How does a binder grip a surface that is both greasy and charged? The target, a winged helix-turn-helix domain-containing protein from Pseudomonas, offers a mostly helical site where leucine, methionine and aromatic side chains lie among acids and arginines. Covering nonpolar groups is generally favorable, but polar groups that lose their water need new partners.

Our binder is a nanobody. All structures and binding outcomes here are computed, with no experiment behind them.

Target sequence: MPHPQIRSLSPQCELILYHLRKGHTITQRSALMDFGIAALPRRIADLKEFGHEIESIREENKFTGQRYVRYRLVQQKKTA

Starting nanobody: EVQLVESGGGLVQAGDSLRLSCTASGRTSNLNSMAWFRQAPGKEREFVSVISWDDGDTDYADSVRGRFSISADSAKNTVYLQMNSLKPEDTAVYYCAVPLFVYDSDGRPVGAKRHWGQGTQVTVSS

Co-folded model of the target and the binder:
Amino acid sequence: MPHPQIRSLSPQCELILYHLRKGHTITQRSALMDFGIAALPRRIADLKEFGHEIESIREENKFTGQRYVRYRLVQQKKTA
Amino acid sequence: EVQLVESGGGLVQAGDSLRLSCTASGRTSNLNSMAWFRQAPGKEREFVSVISWDDGDTDYADSVRGRFSISADSAKNTVYLQMNSLKPEDTAVYYCAVPLFVYDSDGRPVGAKRHWGQGTQVTVSS
Repeated sequence: MPHPQIRSLSPQCELILYHLRKGHTITQRSALMDFGIAALPRRIADLKEFGHEIESIREENKFTGQRYVRYRLVQQKKTA
Repeated sequence: EVQLVESGGGLVQAGDSLRLSCTASGRTSNLNSMAWFRQAPGKEREFVSVISWDDGDTDYADSVRGRFSISADSAKNTVYLQMNSLKPEDTAVYYCAVPLFVYDSDGRPVGAKRHWGQGTQVTVSS
């Protein structure tokens, strides 16, 4: 079971969460370039384990064919 | 503070290879990654490649993928950019960069700023 003090996440996780809460998204490339965060999938898994809902969006660069994942914080609103 | 010194630039012909180095010194305890950017005359500075210190994860701009390779020697606080099959469009000043966390008054990270080296010129003639 996770410990009750998950709000003291690692600095990398805190930065990602702050970024996502502002309505931004993040990819592994942007995490490395903008924040120096190398293991984004692990950081996202940690955030999910702490109870945050994060959507994984598969994307492709249409000019190069490179496939990657974009992560977005999910709001707790249900679509009517 | 951190100091970044690039080296290895030069004049080569199309199809040649070069290896760039970037060595970090000073306050290196907060480095998580190092990146290469480049800027050609009259153009915006663009991302080239990045590597993580802790697990060796890498990424590349699409224009260099398959030709350039980034690696690190963590014992020397040095990253390398091996540039193969160079083309005239690779001509640029190459900069290494590190993101440094920006903290708020409560000590929480809220962003990052890039710190840049002085750059090294790579010129590829046809």

Residues are numbered sequentially along each chain, without an antibody numbering scheme. Initially, the binder's CDR3 loop covers target Pro11, Gln12, Glu14, Leu15, Tyr18, Phe35 and Gly36, while CDR2 and the framework meet target Arg29, Leu32 and Met33. Every replacement is made in the binder and judged against the baseline, the best design so far.

## Design 1: Arg114Gly

What happens when Arg114Gly removes a long CDR3 side chain?

Prediction: Binding is expected to weaken. Arg114 only grazes target Met33 and Asp34, yet the glycine variant cannot be placed reliably. Such faint contacts do not explain the loss.

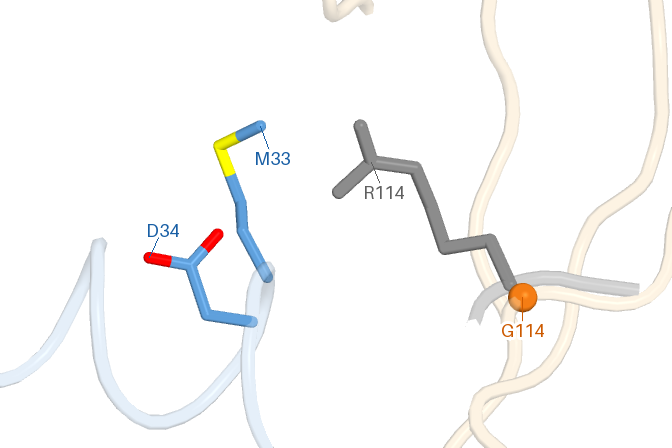
Arg114Gly on the earlier pose, with the old side chain gray, the new residue orange, and target Met33 and Asp34 blue. In every panel, a dashed line is a polar contact in that particular model; only those that persist from model to model count as bonds in the text.

## Design 2: Pro109Asn

How does a polar amide fare in CDR3, with Pro109Asn?

Prediction: It scores below the baseline. Pro109 rests against target Pro11, Glu14 and Leu15, whereas asparagine yields no dependable pose. An amide may suit this partly nonpolar patch less well than a compact ring.

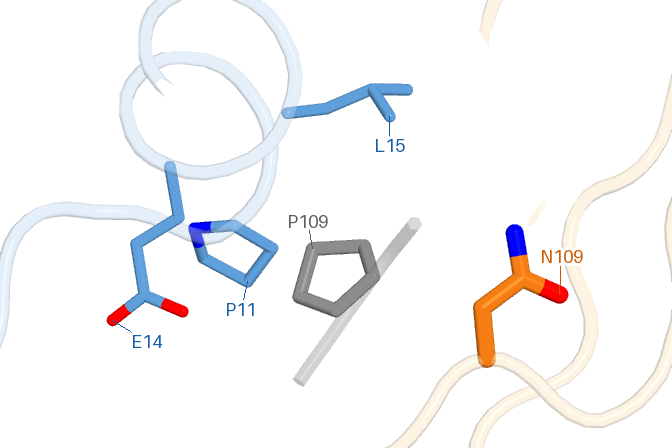
Pro109Asn on the earlier pose, beside target Pro11, Glu14 and Leu15.

## Design 3: Pro109Arg

With target Glu14 nearby, what does Pro109Arg do?

Prediction: This is a poorer predicted binder. Arginine could in principle pair with the acid, but no convincing arrangement replaces proline's packing. Its length may be hard to accommodate.

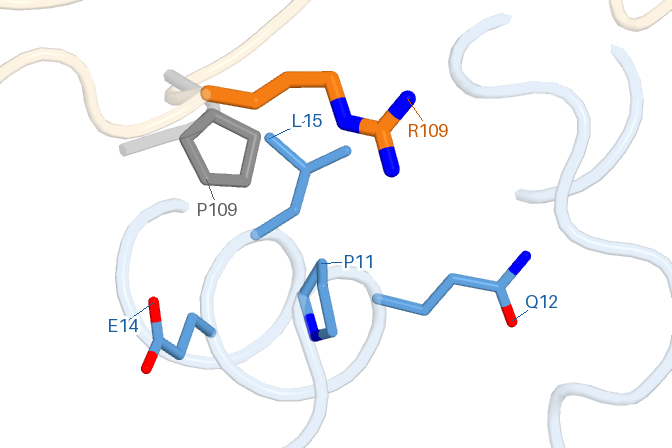
Pro109Arg with target Pro11, Gln12, Glu14 and Leu15.

## Design 4: Ser52Ile

What comes of adding hydrophobic bulk to CDR2 through Ser52Ile?

Prediction: The replacement is expected to hurt. Serine just brushes target Ala38, and with isoleucine the complex becomes uncertain. A branched side chain may crowd the target's loop.

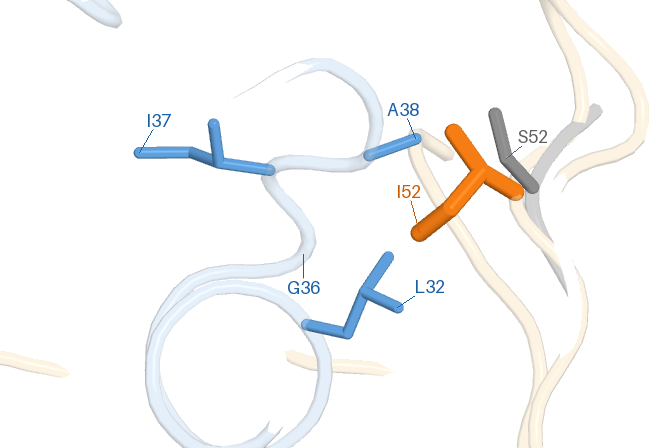
Ser52Ile on the earlier pose, near target Leu32, Gly36, Ile37 and Ala38.

## Design 5: Ser33Leu

How does CDR1 respond to a similar enlargement, Ser33Leu?

Prediction: Predicted binding is weaker. Ser33 lightly touches target Gly36, while the leucine variant has no reliable placement. Glycine presents mostly backbone, which plausibly suits a small hydroxyl better than a bulky hydrocarbon.

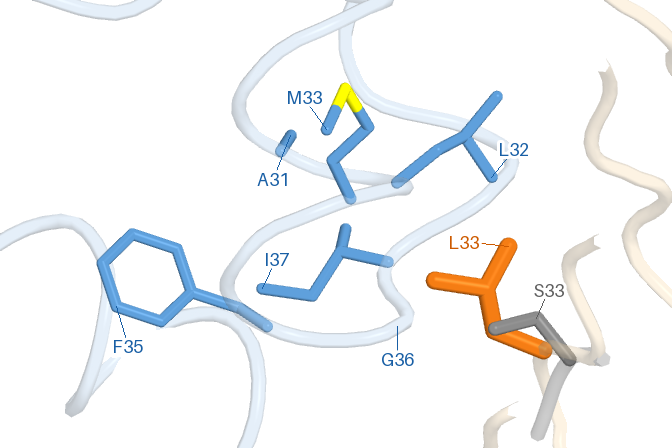
Ser33Leu on the earlier pose, with target residues including Leu32, Phe35 and Gly36.

## Design 6: Val110Trp

What follows when Val110Trp brings a large aromatic ring into CDR3?

Prediction: The design scores below the baseline. Valine lies against target Tyr18. Aromatic rings can stack, but tryptophan gives no trustworthy pose, perhaps because its fused rings need too much room.

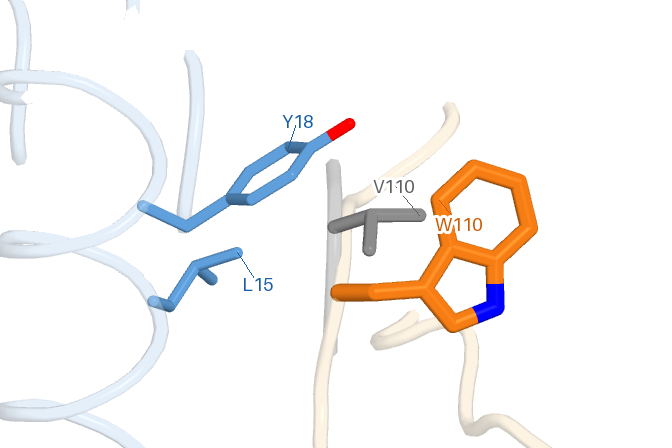
Val110Trp beside target Leu15 and Tyr18.

## Design 7: Pro109Tyr

Does exchanging one kind of ring for another, Pro109Tyr, matter?

Prediction: Tyrosine is expected to hurt. Proline's fit against target Pro11, Glu14 and Leu15 gives way to an uncertain complex. Three chemically different, larger residues now share this result, suggesting limited space.

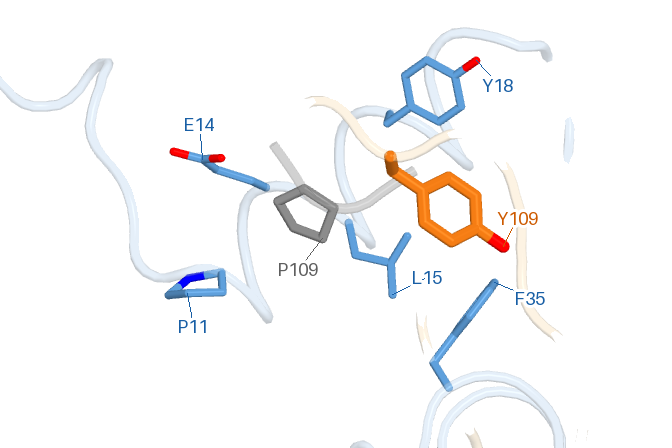
Pro109Tyr on the earlier pose, with target Pro11, Glu14, Leu15, Tyr18 and Phe35.

## Design 8: Asp59Glu

What does one more carbon do for a CDR2 acid, in Asp59Glu?

Prediction: It scores about level with the baseline. Aspartate skims target Leu32, whereas glutamate hydrogen-bonds to target Gln28. Meanwhile binder Pro99 loses contact with target Phe35, so gain and loss may cancel. Asp59 stays.

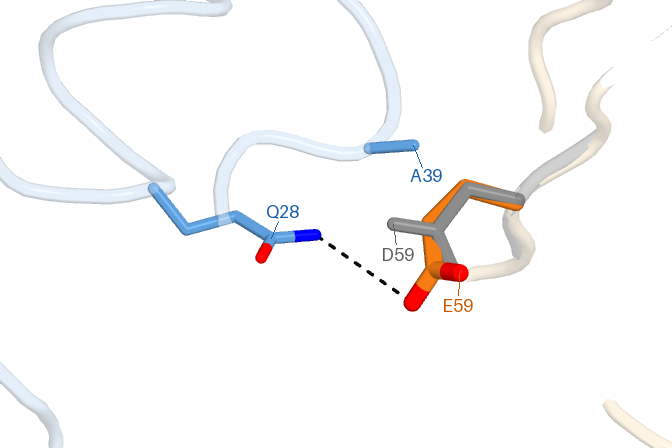
Asp59Glu near target Gln28 and Ala39, with the old binder laid onto the new pose.

## Design 9: Pro109Ala

And if Pro109Ala trims the ring to a methyl group?

Prediction: Predicted binding is essentially unchanged. Alanine still packs against target Pro11, and its backbone hydrogen-bonds to target Glu14 and the backbone of Leu15. Compactness therefore seems more important than the ring itself. The baseline keeps proline.

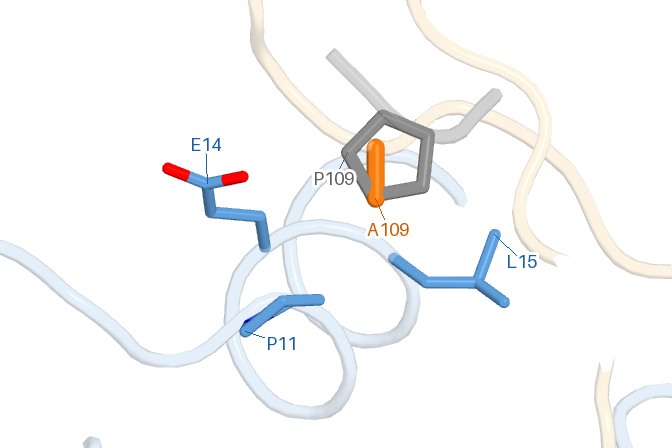
Pro109Ala with target Pro11, Glu14 and Leu15.

## Design 10: Asp54Glu

What happens when Asp54Glu lengthens another CDR2 acid?

Prediction: This is a far better predicted binder. Aspartate has no stable partner, but glutamate forms a salt bridge with target Arg43, probably thanks to its extra reach. Binder Phe101 also gains packing against target Ile37. This design becomes the baseline.

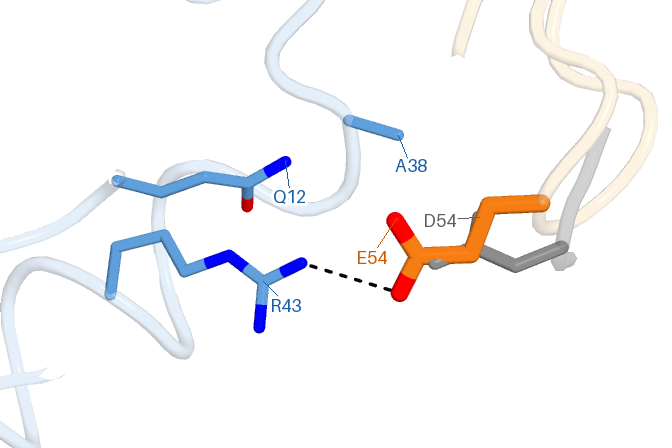
Asp54Glu with target Gln12, Ala38 and Arg43.

## Design 11: Asp59Lys

How does the charge reversal Asp59Lys play out?

Prediction: It scores far below the baseline. In the current baseline's model, Asp59 packs against target Arg29 and forms a salt bridge with it. Lysine instead lies against target Gln28, and the pose shifts. Binder Tyr60 loses its backbone hydrogen bond to that arginine, while gains include a bridge from binder Asp55 to target Arg43. Turning attraction to Arg29 into repulsion plausibly outweighs them.

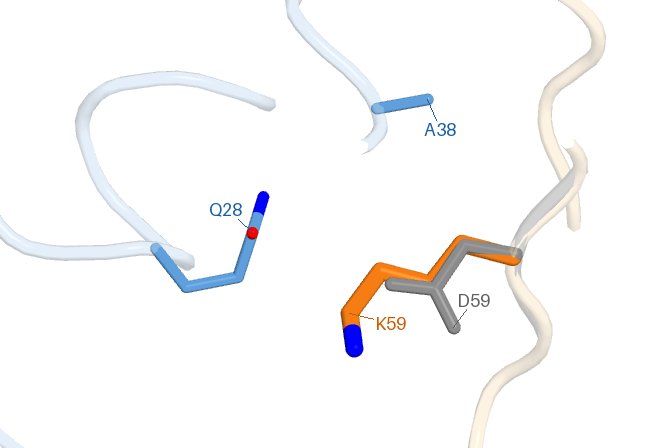
Asp59Lys near target Gln28 and Ala38, with the old binder laid onto the new pose.

## Design 12: Val110Gly

What if Val110Gly takes this CDR3 side chain away entirely?

Prediction: Predicted binding is much weaker. Glycine lacks the carbons that valine sets against target Tyr18, and no reliable complex emerges. Lost packing and a looser loop may both contribute.

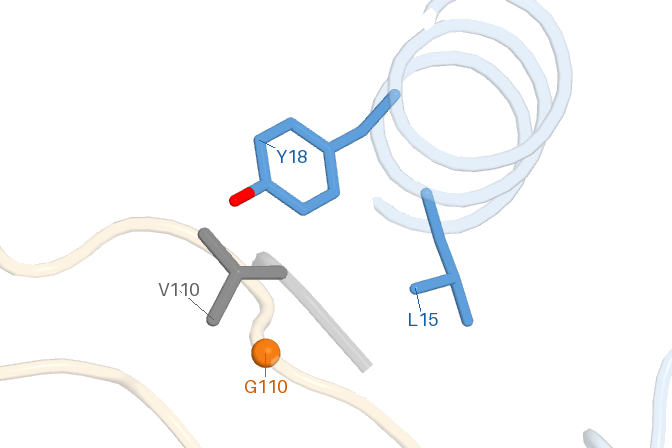
Val110Gly beside target Leu15 and Tyr18.

## Design 13: Glu54Arg

Where does Glu54Arg, longer and oppositely charged, leave us?

Prediction: The replacement is expected to hurt. The bridge to target Arg43 disappears, the new arginine finds no lasting partner, and binder Phe101 loses contact with target Phe35 and Ile37. In this pose, reach apparently needs to come with negative charge.

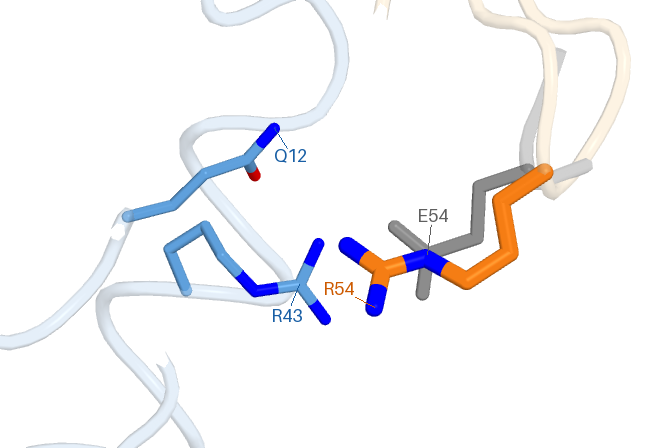
Glu54Arg near target Gln12 and Arg43, with the old binder laid onto the new pose.

## Design 14: Gly111Ile

What does Gly111Ile achieve by adding a nonpolar side chain to CDR3?

Prediction: It makes a much poorer predicted binder. Glycine makes glancing contact with target Leu15, and the isoleucine variant cannot be positioned with confidence. The loop may need glycine's small size or unusual backbone angles.

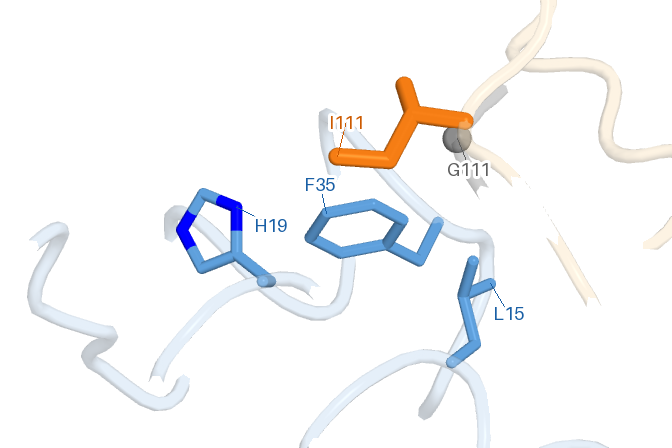
Gly111Ile with target Leu15, His19 and Phe35.

## Design 15: Pro99Phe

How does an aromatic ring fare earlier in CDR3, with Pro99Phe?

Prediction: Predicted binding is stronger. Proline touches target Phe35, while phenylalanine covers both Phe35 and Gly36, and the pose shifts. Binder Asn32 now hydrogen-bonds to target Gln12 and the Phe35 backbone, and binder Ser33 to the backbone of target Gly36.

In exchange, binder Glu54 and Asp59 lose their bridges to target Arg43 and Arg29, and binder Phe47 leaves target Met33. The benefit may therefore come from the whole rearrangement. Pro99Phe joins Asp54Glu in the baseline.

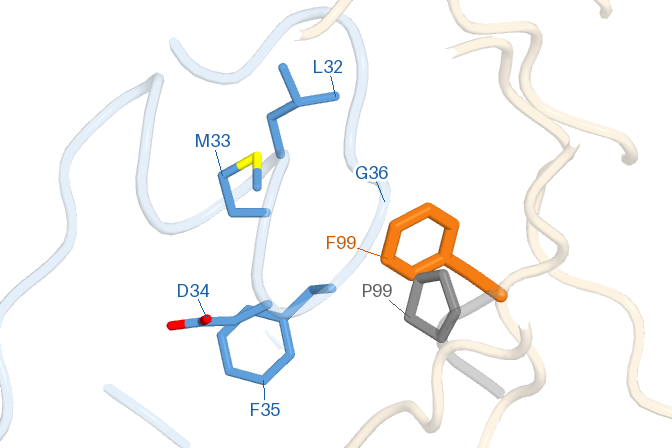
Pro99Phe with target Leu32, Met33, Asp34, Phe35 and Gly36.

## Design 16: Ser52Gly

What results from removing a CDR2 side chain with Ser52Gly?

Prediction: The design scores above the baseline and takes its place. In the shifted pose serine hydrogen-bonds to target Gln12, whereas glycine has no persistent contact. Binder Asp57 gains packing against target Arg42 as binder Asp59 leaves target Ala38. Glycine may let the loop settle more comfortably, at the price of a hydrogen bond.

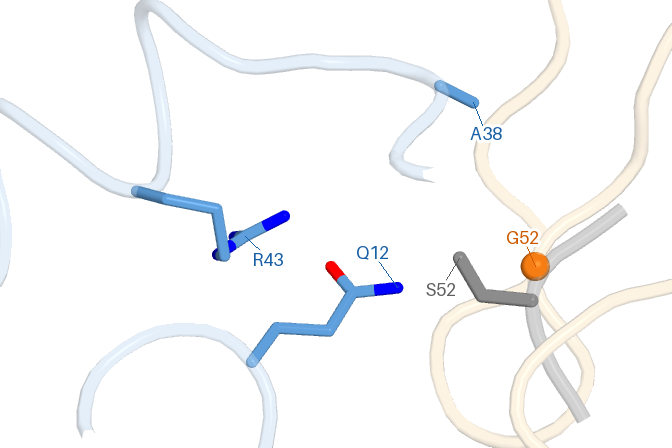
Ser52Gly with target Gln12, Ala38 and Arg43.

## Design 17: Val110His

How does a single polar ring, Val110His, compare with valine?

Prediction: The two are comparable predicted binders. Histidine preserves the packing against target Tyr18, and binder Arg108 gains a salt bridge to target Glu14 without a clear net benefit. A medium-sized side chain seems sufficient. Valine is retained.

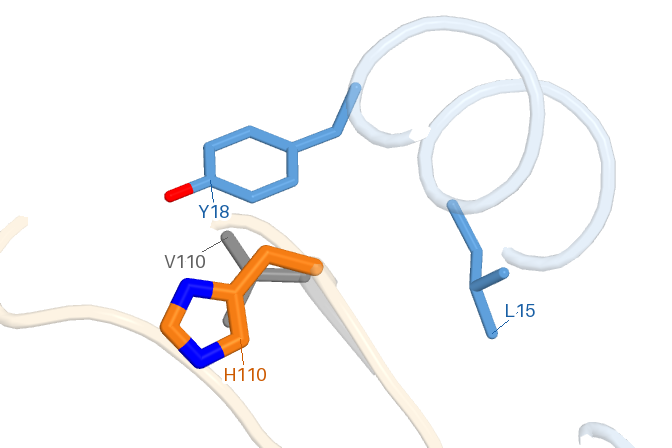
Val110His beside target Leu15 and Tyr18.

## Design 18: Asp55Ile

What happens when Asp55Ile trades a CDR2 charge for hydrocarbon?

Prediction: Little change in binding is expected. Aspartate's salt bridge to target Arg43 becomes packing against the same residue. Binder Asp57 loses its contacts with target Arg42, and binder Asp59 its hydrogen bond to target Gln28. The new packing may compensate, though the contacts do not fully explain the tie. Asp55 remains.

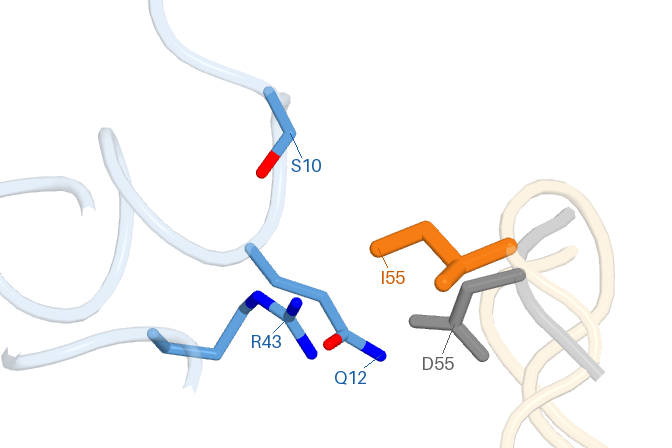
Asp55Ile with target Ser10, Gln12 and Arg43.

## What this target wants

The best design is Ser52Gly/Asp54Glu/Pro99Phe, a far better predicted binder than the start, with a confidently modelled interface.

Final sequence: EVQLVESGGGLVQAGDSLRLSCTASGRTSNLNSMAWFRQAPGKEREFVSVIGWEDGDTDYADSVRGRFSISADSAKNTVYLQMNSLKPEDTAVYYCAVFLFVYDSDGRPVGAKRHWGQGTQVTVSS

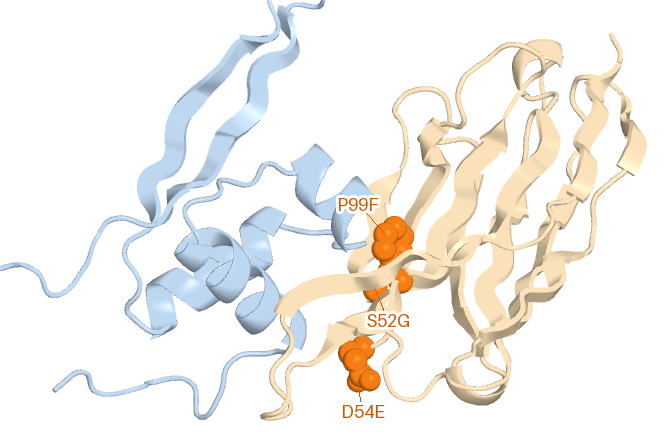
The final complex, with the target pale blue, the binder pale orange and the replacements Ser52Gly/Asp54Glu/Pro99Phe as orange spheres.

The predictions favor a closely fitted, largely nonpolar CDR3. Binder Phe99 covers target Phe35 and Gly36, and binder Phe101 covers target Pro11, Gln12 and Leu15. Their neighbors do best at modest size: proline or alanine at 109, valine or histidine at 110 against target Tyr18, and glycine at 111. Binder Phe37, Phe47 and Val50 extend the packing over target Leu32 and Met33.

Around this core, the models favor polar partners. Binder Asn32, Ser33 and Arg114 hydrogen-bond to the target's backbone. CDR2 does best with glycine at 52 and an acidic face: binder Asp55 and Asp57 pair with target Arg43, Asp57 also with target Arg42, and binder Asp59 hydrogen-bonds to target Gln28. Position 55 tolerates isoleucine too. Binder Glu54 brings a large predicted gain when introduced, although its salt bridge is absent from the final pose.

The predictions argue against bulky replacements at binder positions 33, 52, 109 and 111, tryptophan at 110, glycine at 110 or 114, and positive charge at 54 or 59, with the caution that all of these are tested before Pro99Phe shifts the pose.